The binder covers a patch of short strands and loops on a carboxypeptidase-like regulatory domain-containing protein from an unclassified Sphingobacterium. The patch mixes small side chains and accessible backbone with a few nonpolar and charged residues.

Target sequence: MITPITKTVGKGLLLFSLMSMSAPVALAQSQIKISGKVSSSTGEPLAGVTVQIKGVKNGTVTDGAGNYQILARDIDVLIFSLVGKEKAEVQVNKKDHINLVLQESSSLIDEVVVVGYGTQKKK

The starting design is a helical minibinder of 84 residues: SEEEKIELLKELLQEMLNNPDDPKYEKNFRIIQMMVSNSPELKKELRKMLRKSGGKISQKMMKAMEKHGMDHQVFFEFQVDLEQ

Predicted complex (target, then binder):
Amino acid sequence: MITPITKTVGKGLLLFSLMSMSAPVALAQSQIKISGKVSSSTGEPLAGVTVQIKGVKNGTVTDGAGNYQILARDIDVLIFSLVGKEKAEVQVNKKDHINLVLQESSSLIDEVVVVGYGTQKKK
Amino acid sequence: SEEEKIELLKELLQEMLNNPDDPKYEKNFRIIQMMVSNSPELKKELRKMLRKSGGKISQKMMKAMEKHGMDHQVFFEFQVDLEQ
């Protein structure tokens, strides 16, 4: 009864080979390495900016020169945030190099004014 | 008191900003982490101070952490936790 085992292994090898071919192709298209630089509106590099994939707890921070690298899919949205600056969302959309300028945030003033209400929504 | 804790937070943060090369930098950072994780009021106060600086305090902290060889993931998690 040695031949039945050999026949089963032969068929299993063909199915396994087909699955292996499909898996490498799928993995090659799922993530790309995205790099770039984050700067202020005055052109200065911003260190410590959080670069996070929207919807997951995956991300990185910009280094002292404002540079970052992150693995993401082309369908992902990157959230760039730094306390005191306005958040930005950028679709990857097959880009492997994304530079960004973060704008100054005015929402701190509005939040304090709203707590005081009545007059604070005006300048 | 909570007011005393807020003053301690401010003093520790100021010491870190004035002395980025202090060998106790990582220890002081961990003390701030612990203080804000145990008190929503202190977390709110720290967030307010960082926002008022326009992000300059956060940038100085990141640069100092790099000098001390601290993992960038430590700062990422700190920033995310601070935001919620």

Every change in binding described here is a computer model's assessment of a predicted structure, and neither structures nor outcomes are measured. Each candidate adds substitutions to the best design so far, called the reference, and is compared with it. Target residues are always identified as such; all others belong to the binder.

## Candidate 1

What happens with K63R and F76Q, when K63 in helix 4 touches target A47, and F76 in helix 5 lies across target T50, Q52 and N58 through V61?

Predicted binding is greatly reduced. The binder shifts, and Q76 keeps only the packing on target G59 through V61. R63 and Q76 gain hydrogen bonds to the backbone of target G64 and K57, respectively, but these probably cannot replace the broad face of an aromatic ring.

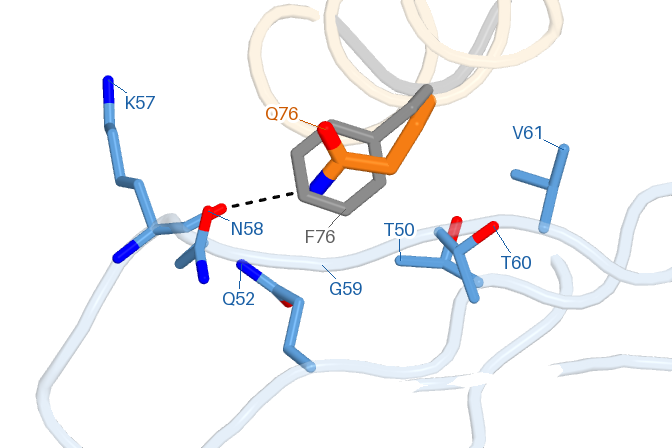
F76Q beside target T50, Q52 and K57 through V61, with the old side chain gray, the new one orange and target residues blue. Each close-up shows one of several predicted models, with close polar atoms joined by dashes; the text follows the consensus of the predictions, so the two can differ.

## Candidate 2

In helix 5, E77 has no lasting contact, while Q79 hydrogen-bonds to the backbone of target G48. How do E77N and Q79A fare?

The pair is predicted to strengthen binding, and both join the reference. N77 grazes target K57, A79 grazes target T50, and K63 gains packing on target G64. A smaller residue at 79 may let the binder settle better, though neither substitution is tested alone.

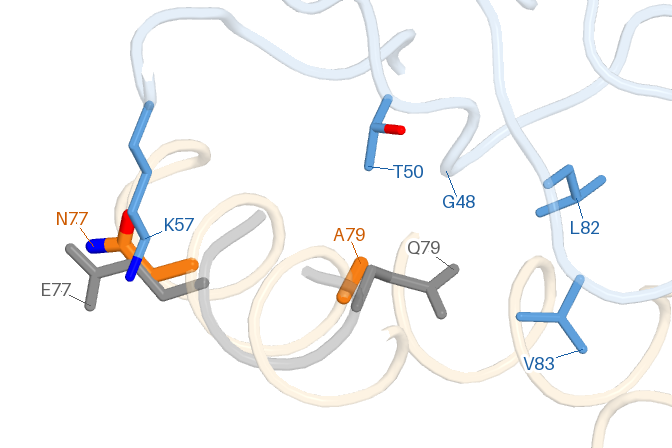
Q79A and E77N with target G48, T50 and K57.

## Candidate 3

R51 in helix 3 rests on target V83, and H72 in helix 5 on target V61 and D63. Q59 in helix 4 lies against target L46 and A47, hydrogen-bonding to the latter's backbone. What do R51N, Q59W and H72V do?

This candidate is expected to be a far weaker binder. It cannot be placed reliably on the target, so its contacts are unknown. One possibility is that tryptophan is too bulky to reproduce glutamine's backbone bond.

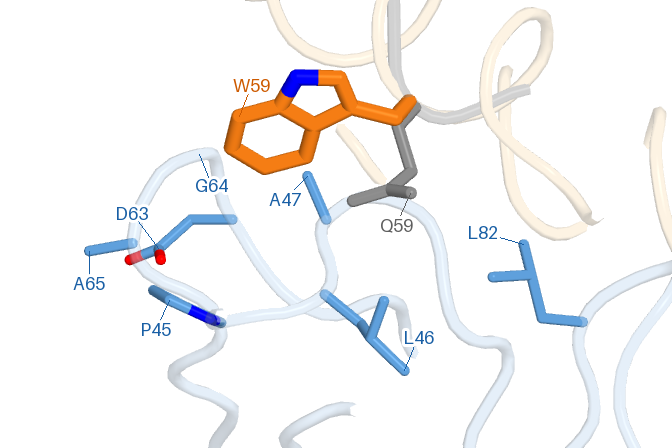
Q59W, overlaid on the reference pose, near target L46, A47 and G64.

## Candidate 4

L50 in helix 3 sits against target V83, Q59 bonds to target A47, and D81 in helix 5 forms a salt bridge with target K57. What follows from L50N, Q59M and D81E?

The three are predicted to weaken binding sharply, and no dependable pose emerges. D81E keeps its charge, but asparagine is a poor partner for valine and methionine cannot supply glutamine's hydrogen bond, so either change could contribute.

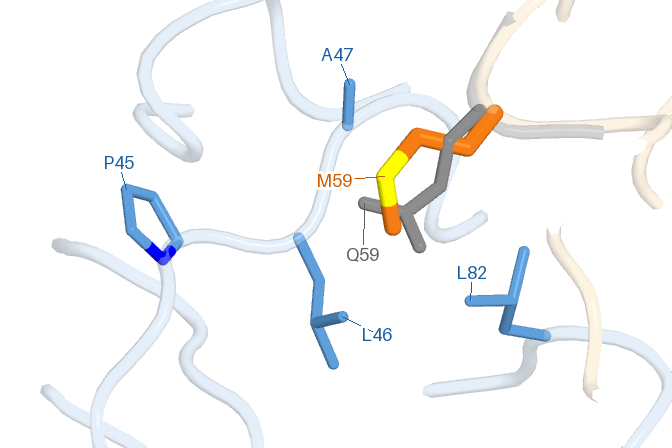
Q59M, overlaid on the reference pose, near target P45, L46, A47 and L82.

## Candidate 5

How does the binder respond to M62Q and D81R, given that M62 in helix 4 nestles against target A47, G48 and V61, and D81 pairs with target K57?

It underperforms badly in silico, with no trustworthy placement. Plausible causes are a polar amide on a nonpolar patch and a positive arginine facing a positive lysine.

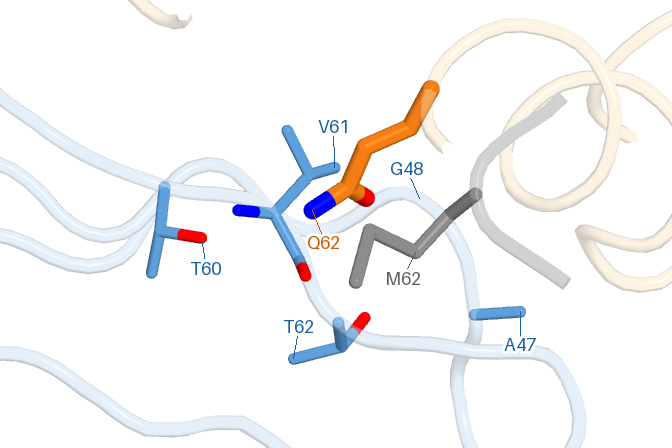
M62Q with target A47, G48 and V61.

## Candidate 6

M62 covers target A47, G48 and V61, whereas E83, near the end of helix 5, has no stable partner. What comes of M62F with E83N?

Predicted binding is reduced. F62 extends to target T62 and D63, and N83 brushes target S81 and V83, but Q59 loses its packing on target A47, as does K63 on target G64. The rigid ring may gain its contacts by displacing its neighbours.

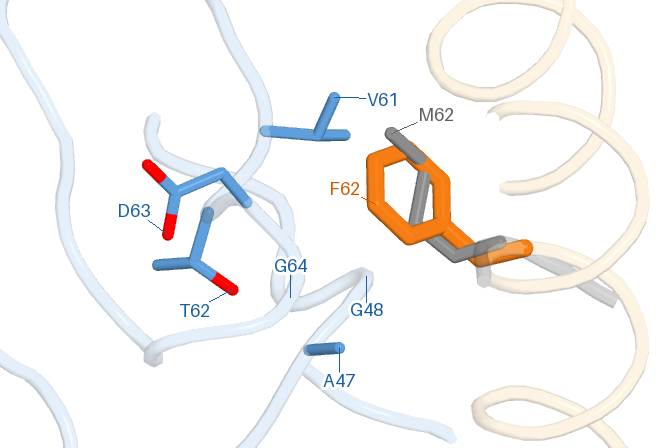
M62F among target A47, G48 and V61 through G64.

## Candidate 7

I31 in helix 2 makes no sustained target contact, H72 meets target V61 and D63, and V80 in helix 5 touches target K57. Where do I31M, H72N and V80F lead?

The candidate outperforms the reference in silico and replaces it, carrying all three forward. F80 packs against both target Q52 and K57. N72 keeps target V61, but neither it nor E66 now packs against target D63, and M31 has no regular partner. The ring's wider coverage is a plausible benefit, although the three effects cannot be separated.

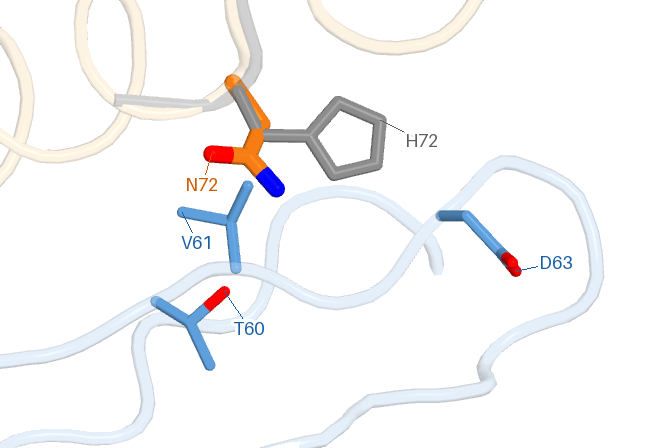
H72N beside target T60, V61 and D63.

## Candidate 8

In this reference, loop residue N19 has no consistent contact, M62 still covers target A47, G48 and V61, and E83 skims target V83 and K87. What is the effect of N19Q, M62F and E83N?

The design is predicted to bind much more weakly. Q19 remains unengaged, F62 adds target D63, and N83 hydrogen-bonds to target S81 and leans on target K87. However, K63 loses target G64 and N72 loses target V61, suggesting that the ring disturbs nearby packing.

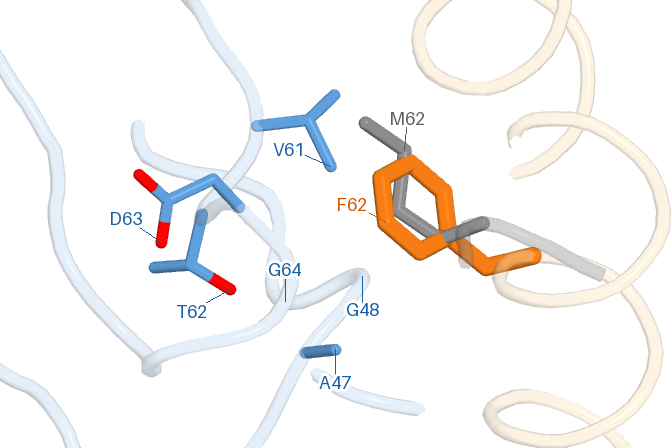
M62F with target A47, G48, V61 and D63.

## Candidate 9

What if L50F and D81K alter the leucine against target V83 and the aspartate paired with target K57?

Predicted binding falls steeply. F50 still meets target V83, and E83 now packs there too, but K81 only brushes target K57 and Q59 loses its backbone hydrogen bond. Trading a salt bridge for two like charges is a likely cost, and the larger ring may add to it.

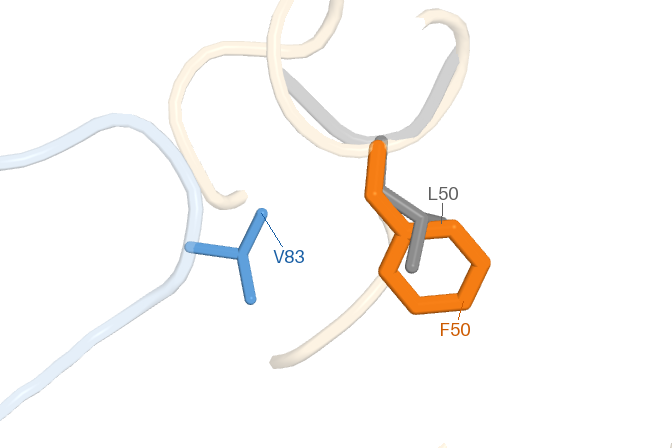
L50F beside target V83, with the old binder overlaid on the new pose.

## Candidate 10

With M62 on target A47, G48 and V61, and E83 just reaching target V83 and K87, how do M62F and E83N behave by themselves in the current reference?

They are predicted to weaken binding greatly, so the drop in candidate 8 does not require N19Q. F62 adds target T62 and D63, and N83 hydrogen-bonds to target S81, yet K63 again loses target G64. The fit of helix 4 seems to matter more than the added contacts.

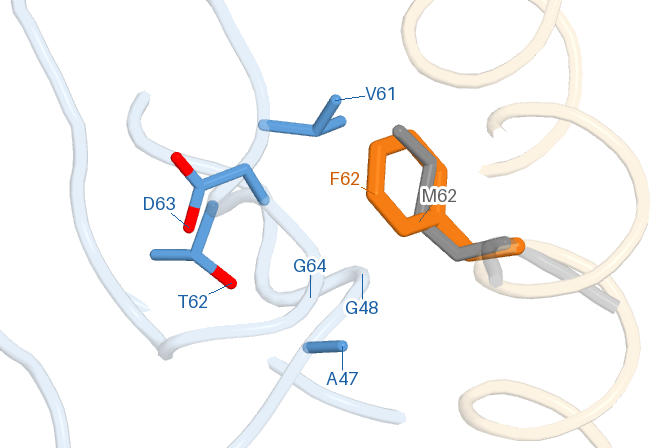
M62F against target A47, G48, V61, T62 and D63.

## Candidate 11

S58 in helix 4 lightly touches target L82. What happens when S58A accompanies M62F and E83N, starting from the same contacts at M62 and E83?

A much weaker binder is expected. A58 keeps its light touch, F62 adds target D63, and N83 hydrogen-bonds with target S81 and K87. Both K63's packing and E66's backbone hydrogen bond at target G64 disappear, so trimming residue 58 apparently does not accommodate the ring.

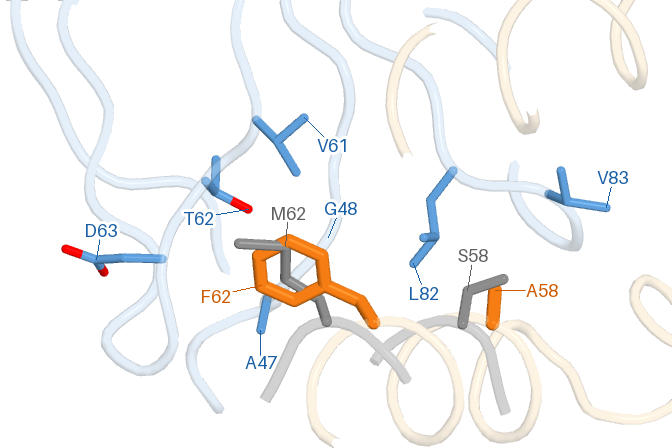
M62F and S58A with target A47, G48, V61, D63 and L82.

## Candidate 12

R51 grazes target V83, G84 and S105, loop residue G55 bonds backbone to backbone with target V83, and F76 spans target T50, Q52 and K57 through V61. How do R51V, G55Y and F76Y compare?

They underperform in silico, and the pose moves. V51 packs against target V83, Y55 against target L46, L82 and K85, and the tyrosines hydrogen-bond to the backbone of target V83 and K57. Meanwhile Y76 loses target Q52, and the hydrogen bonds from G54 to target K85 and Q59 to target A47 vanish. Fitting the larger residues probably costs more than it gains.

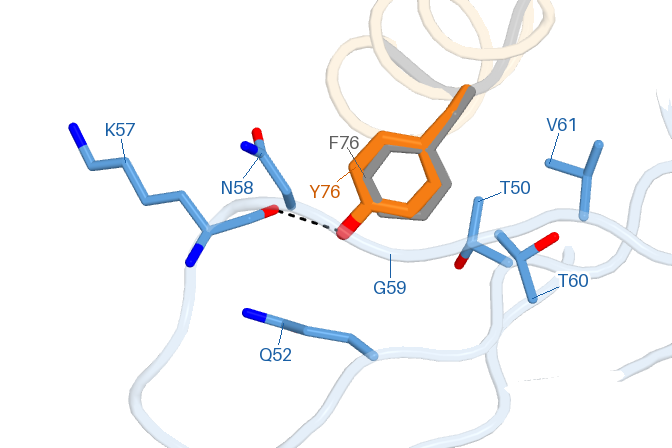
F76Y near target T50, Q52 and K57 through V61, with the old binder overlaid on the new pose.

## Candidate 13

E66 in helix 4 hydrogen-bonds to the backbone of target G64 while sitting near the like charge of target D63. N77 just reaches target K57. What do E66M and N77Q bring?

Predicted binding is strongly reduced. M66 has no lasting contact, and Q77 still only grazes target K57. F76 loses that lysine, although R51 gains packing on target V83. Glutamate's hydrogen bond may be worth more than relief from charge repulsion.

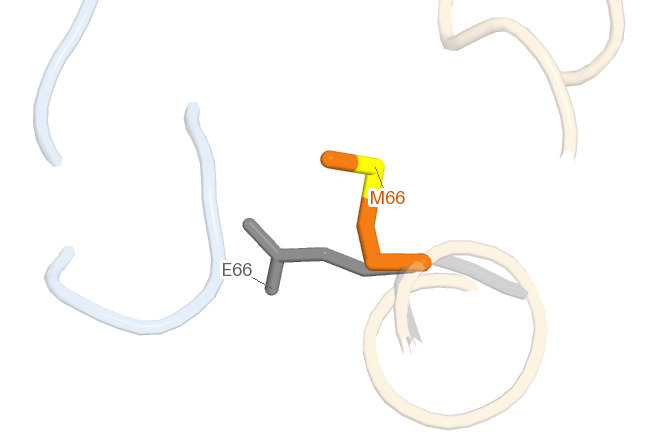
E66M, with the old binder overlaid on the new pose and no target residue close enough to draw.

## Candidate 14

Q59 and E66 hydrogen-bond to the backbone of target A47 and G64, respectively. How does helix 4 fare with Q59M and E66I?

The candidate is predicted to bind far more weakly. M59 preserves the packing on target L46 and A47, while I66 scarcely reaches target G64. Both hydrogen bonds are gone, which suggests that nonpolar contact alone is insufficient here.

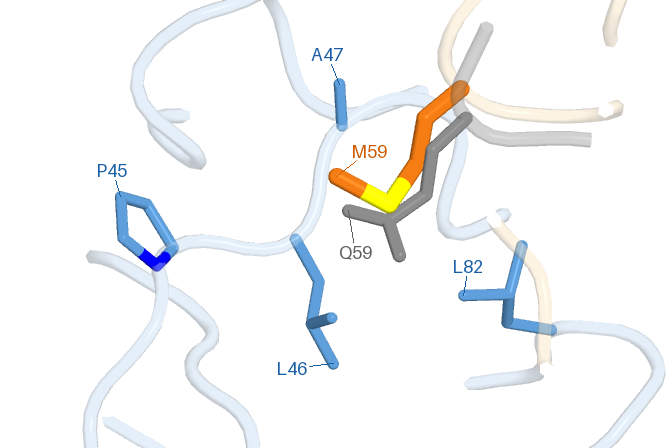
Q59M beside target P45, L46, A47 and L82.

## Candidate 15

What about E66Q and N77S, which neutralize the glutamate near target D63 and G64 and shorten the asparagine grazing target K57?

This pair underperforms by a wide margin in silico. Q66 only skims target D63 and G64, without the hydrogen bond, and S77 has no steady partner. The target backbone may favor a charged acceptor at 66, though E66 is never changed alone.

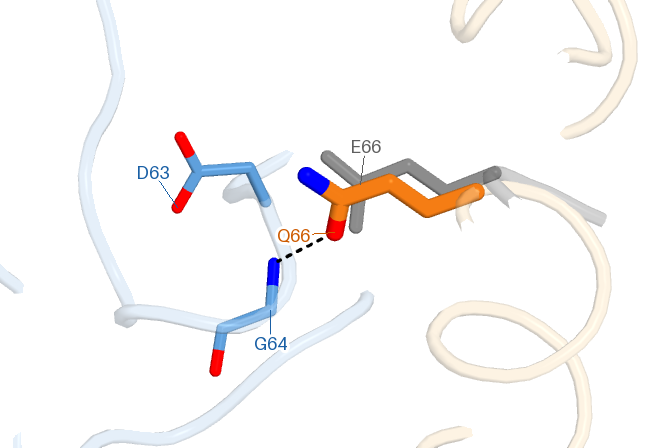
E66Q next to target D63 and G64.

## Candidate 16

Along helix 5, F76 spans target T50, Q52 and K57 through V61, F80 meets target Q52 and K57, and D81 pairs with that lysine. What results from F76M, F80T and D81N?

Binding is predicted to weaken severely, and the binder's position is uncertain. Removing two rings and a negative charge probably undoes much of this helix's hold around target K57.

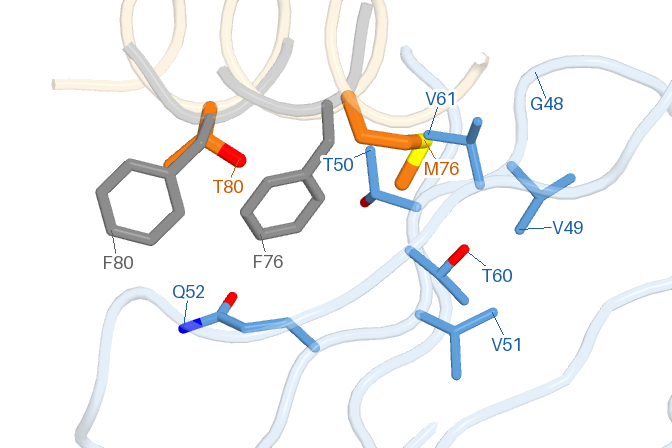
F76M and F80T, overlaid on the reference pose, near target T50, Q52, T60 and V61.

## Candidate 17

Loop residue G54 makes a backbone hydrogen bond with target K85, while N77 and A79 lightly touch target K57 and T50, respectively. How do G54L, N77T and A79G turn out?

The result is expected to be a much weaker binder, with no reliable pose to explain why. Leucine may restrict a loop shape that glycine allows, and glycine at 79 may loosen helix 5.

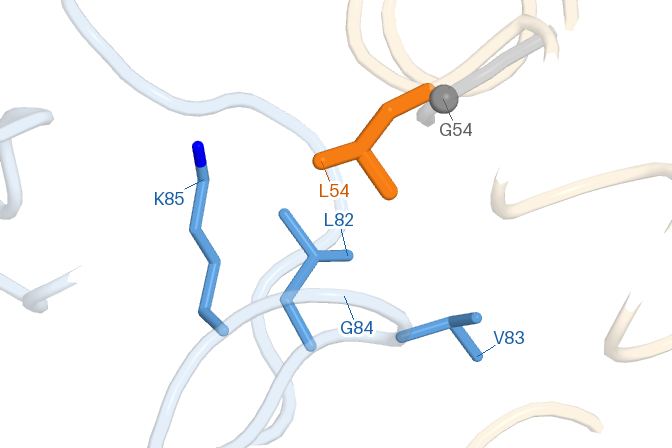
G54L near target L82, V83, G84 and K85.

## The resulting design

Candidate 7 is the best overall. It carries I31M, H72N, E77N, Q79A and V80F, and is predicted to bind far more tightly than the starting design.

Final sequence: SEEEKIELLKELLQEMLNNPDDPKYEKNFRMIQMMVSNSPELKKELRKMLRKSGGKISQKMMKAMEKHGMDNQVFFNFAFDLEQ

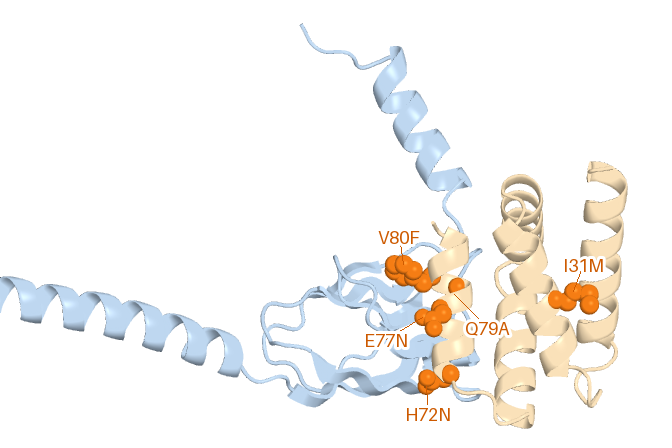
The final complex, with the target pale blue, the binder pale orange and side chains that differ from the start as orange spheres.

On helix 5, the predictions favor phenylalanine at 76 across target T50, Q52 and K57 through V61, with another at 80 and an aspartate at 81 meeting target K57. Asparagines at 72 and 77 and alanine at 79 accompany them. F75 on target G48 and V61, and Q73's bond to the backbone of target G59, persist but are untested.

On helix 4, they favor flexible, nonpolar methionine at 62 over target A47, G48 and V61, with K63 packing alongside. Glutamine at 59 and glutamate at 66 supply hydrogen bonds to the backbone of target A47 and G64. Leucine at 50 and glycines at 54 and 55 suit the target loop from V83 to K85.

Because the substitutions come in groups, these individual preferences are inferences. Taken together, the predictions argue against replacing F76, placing a ring or an amide at 62, making 81 positive, enlarging the loop glycines, or giving up the backbone hydrogen bonds of Q59 and E66 for extra nonpolar surface.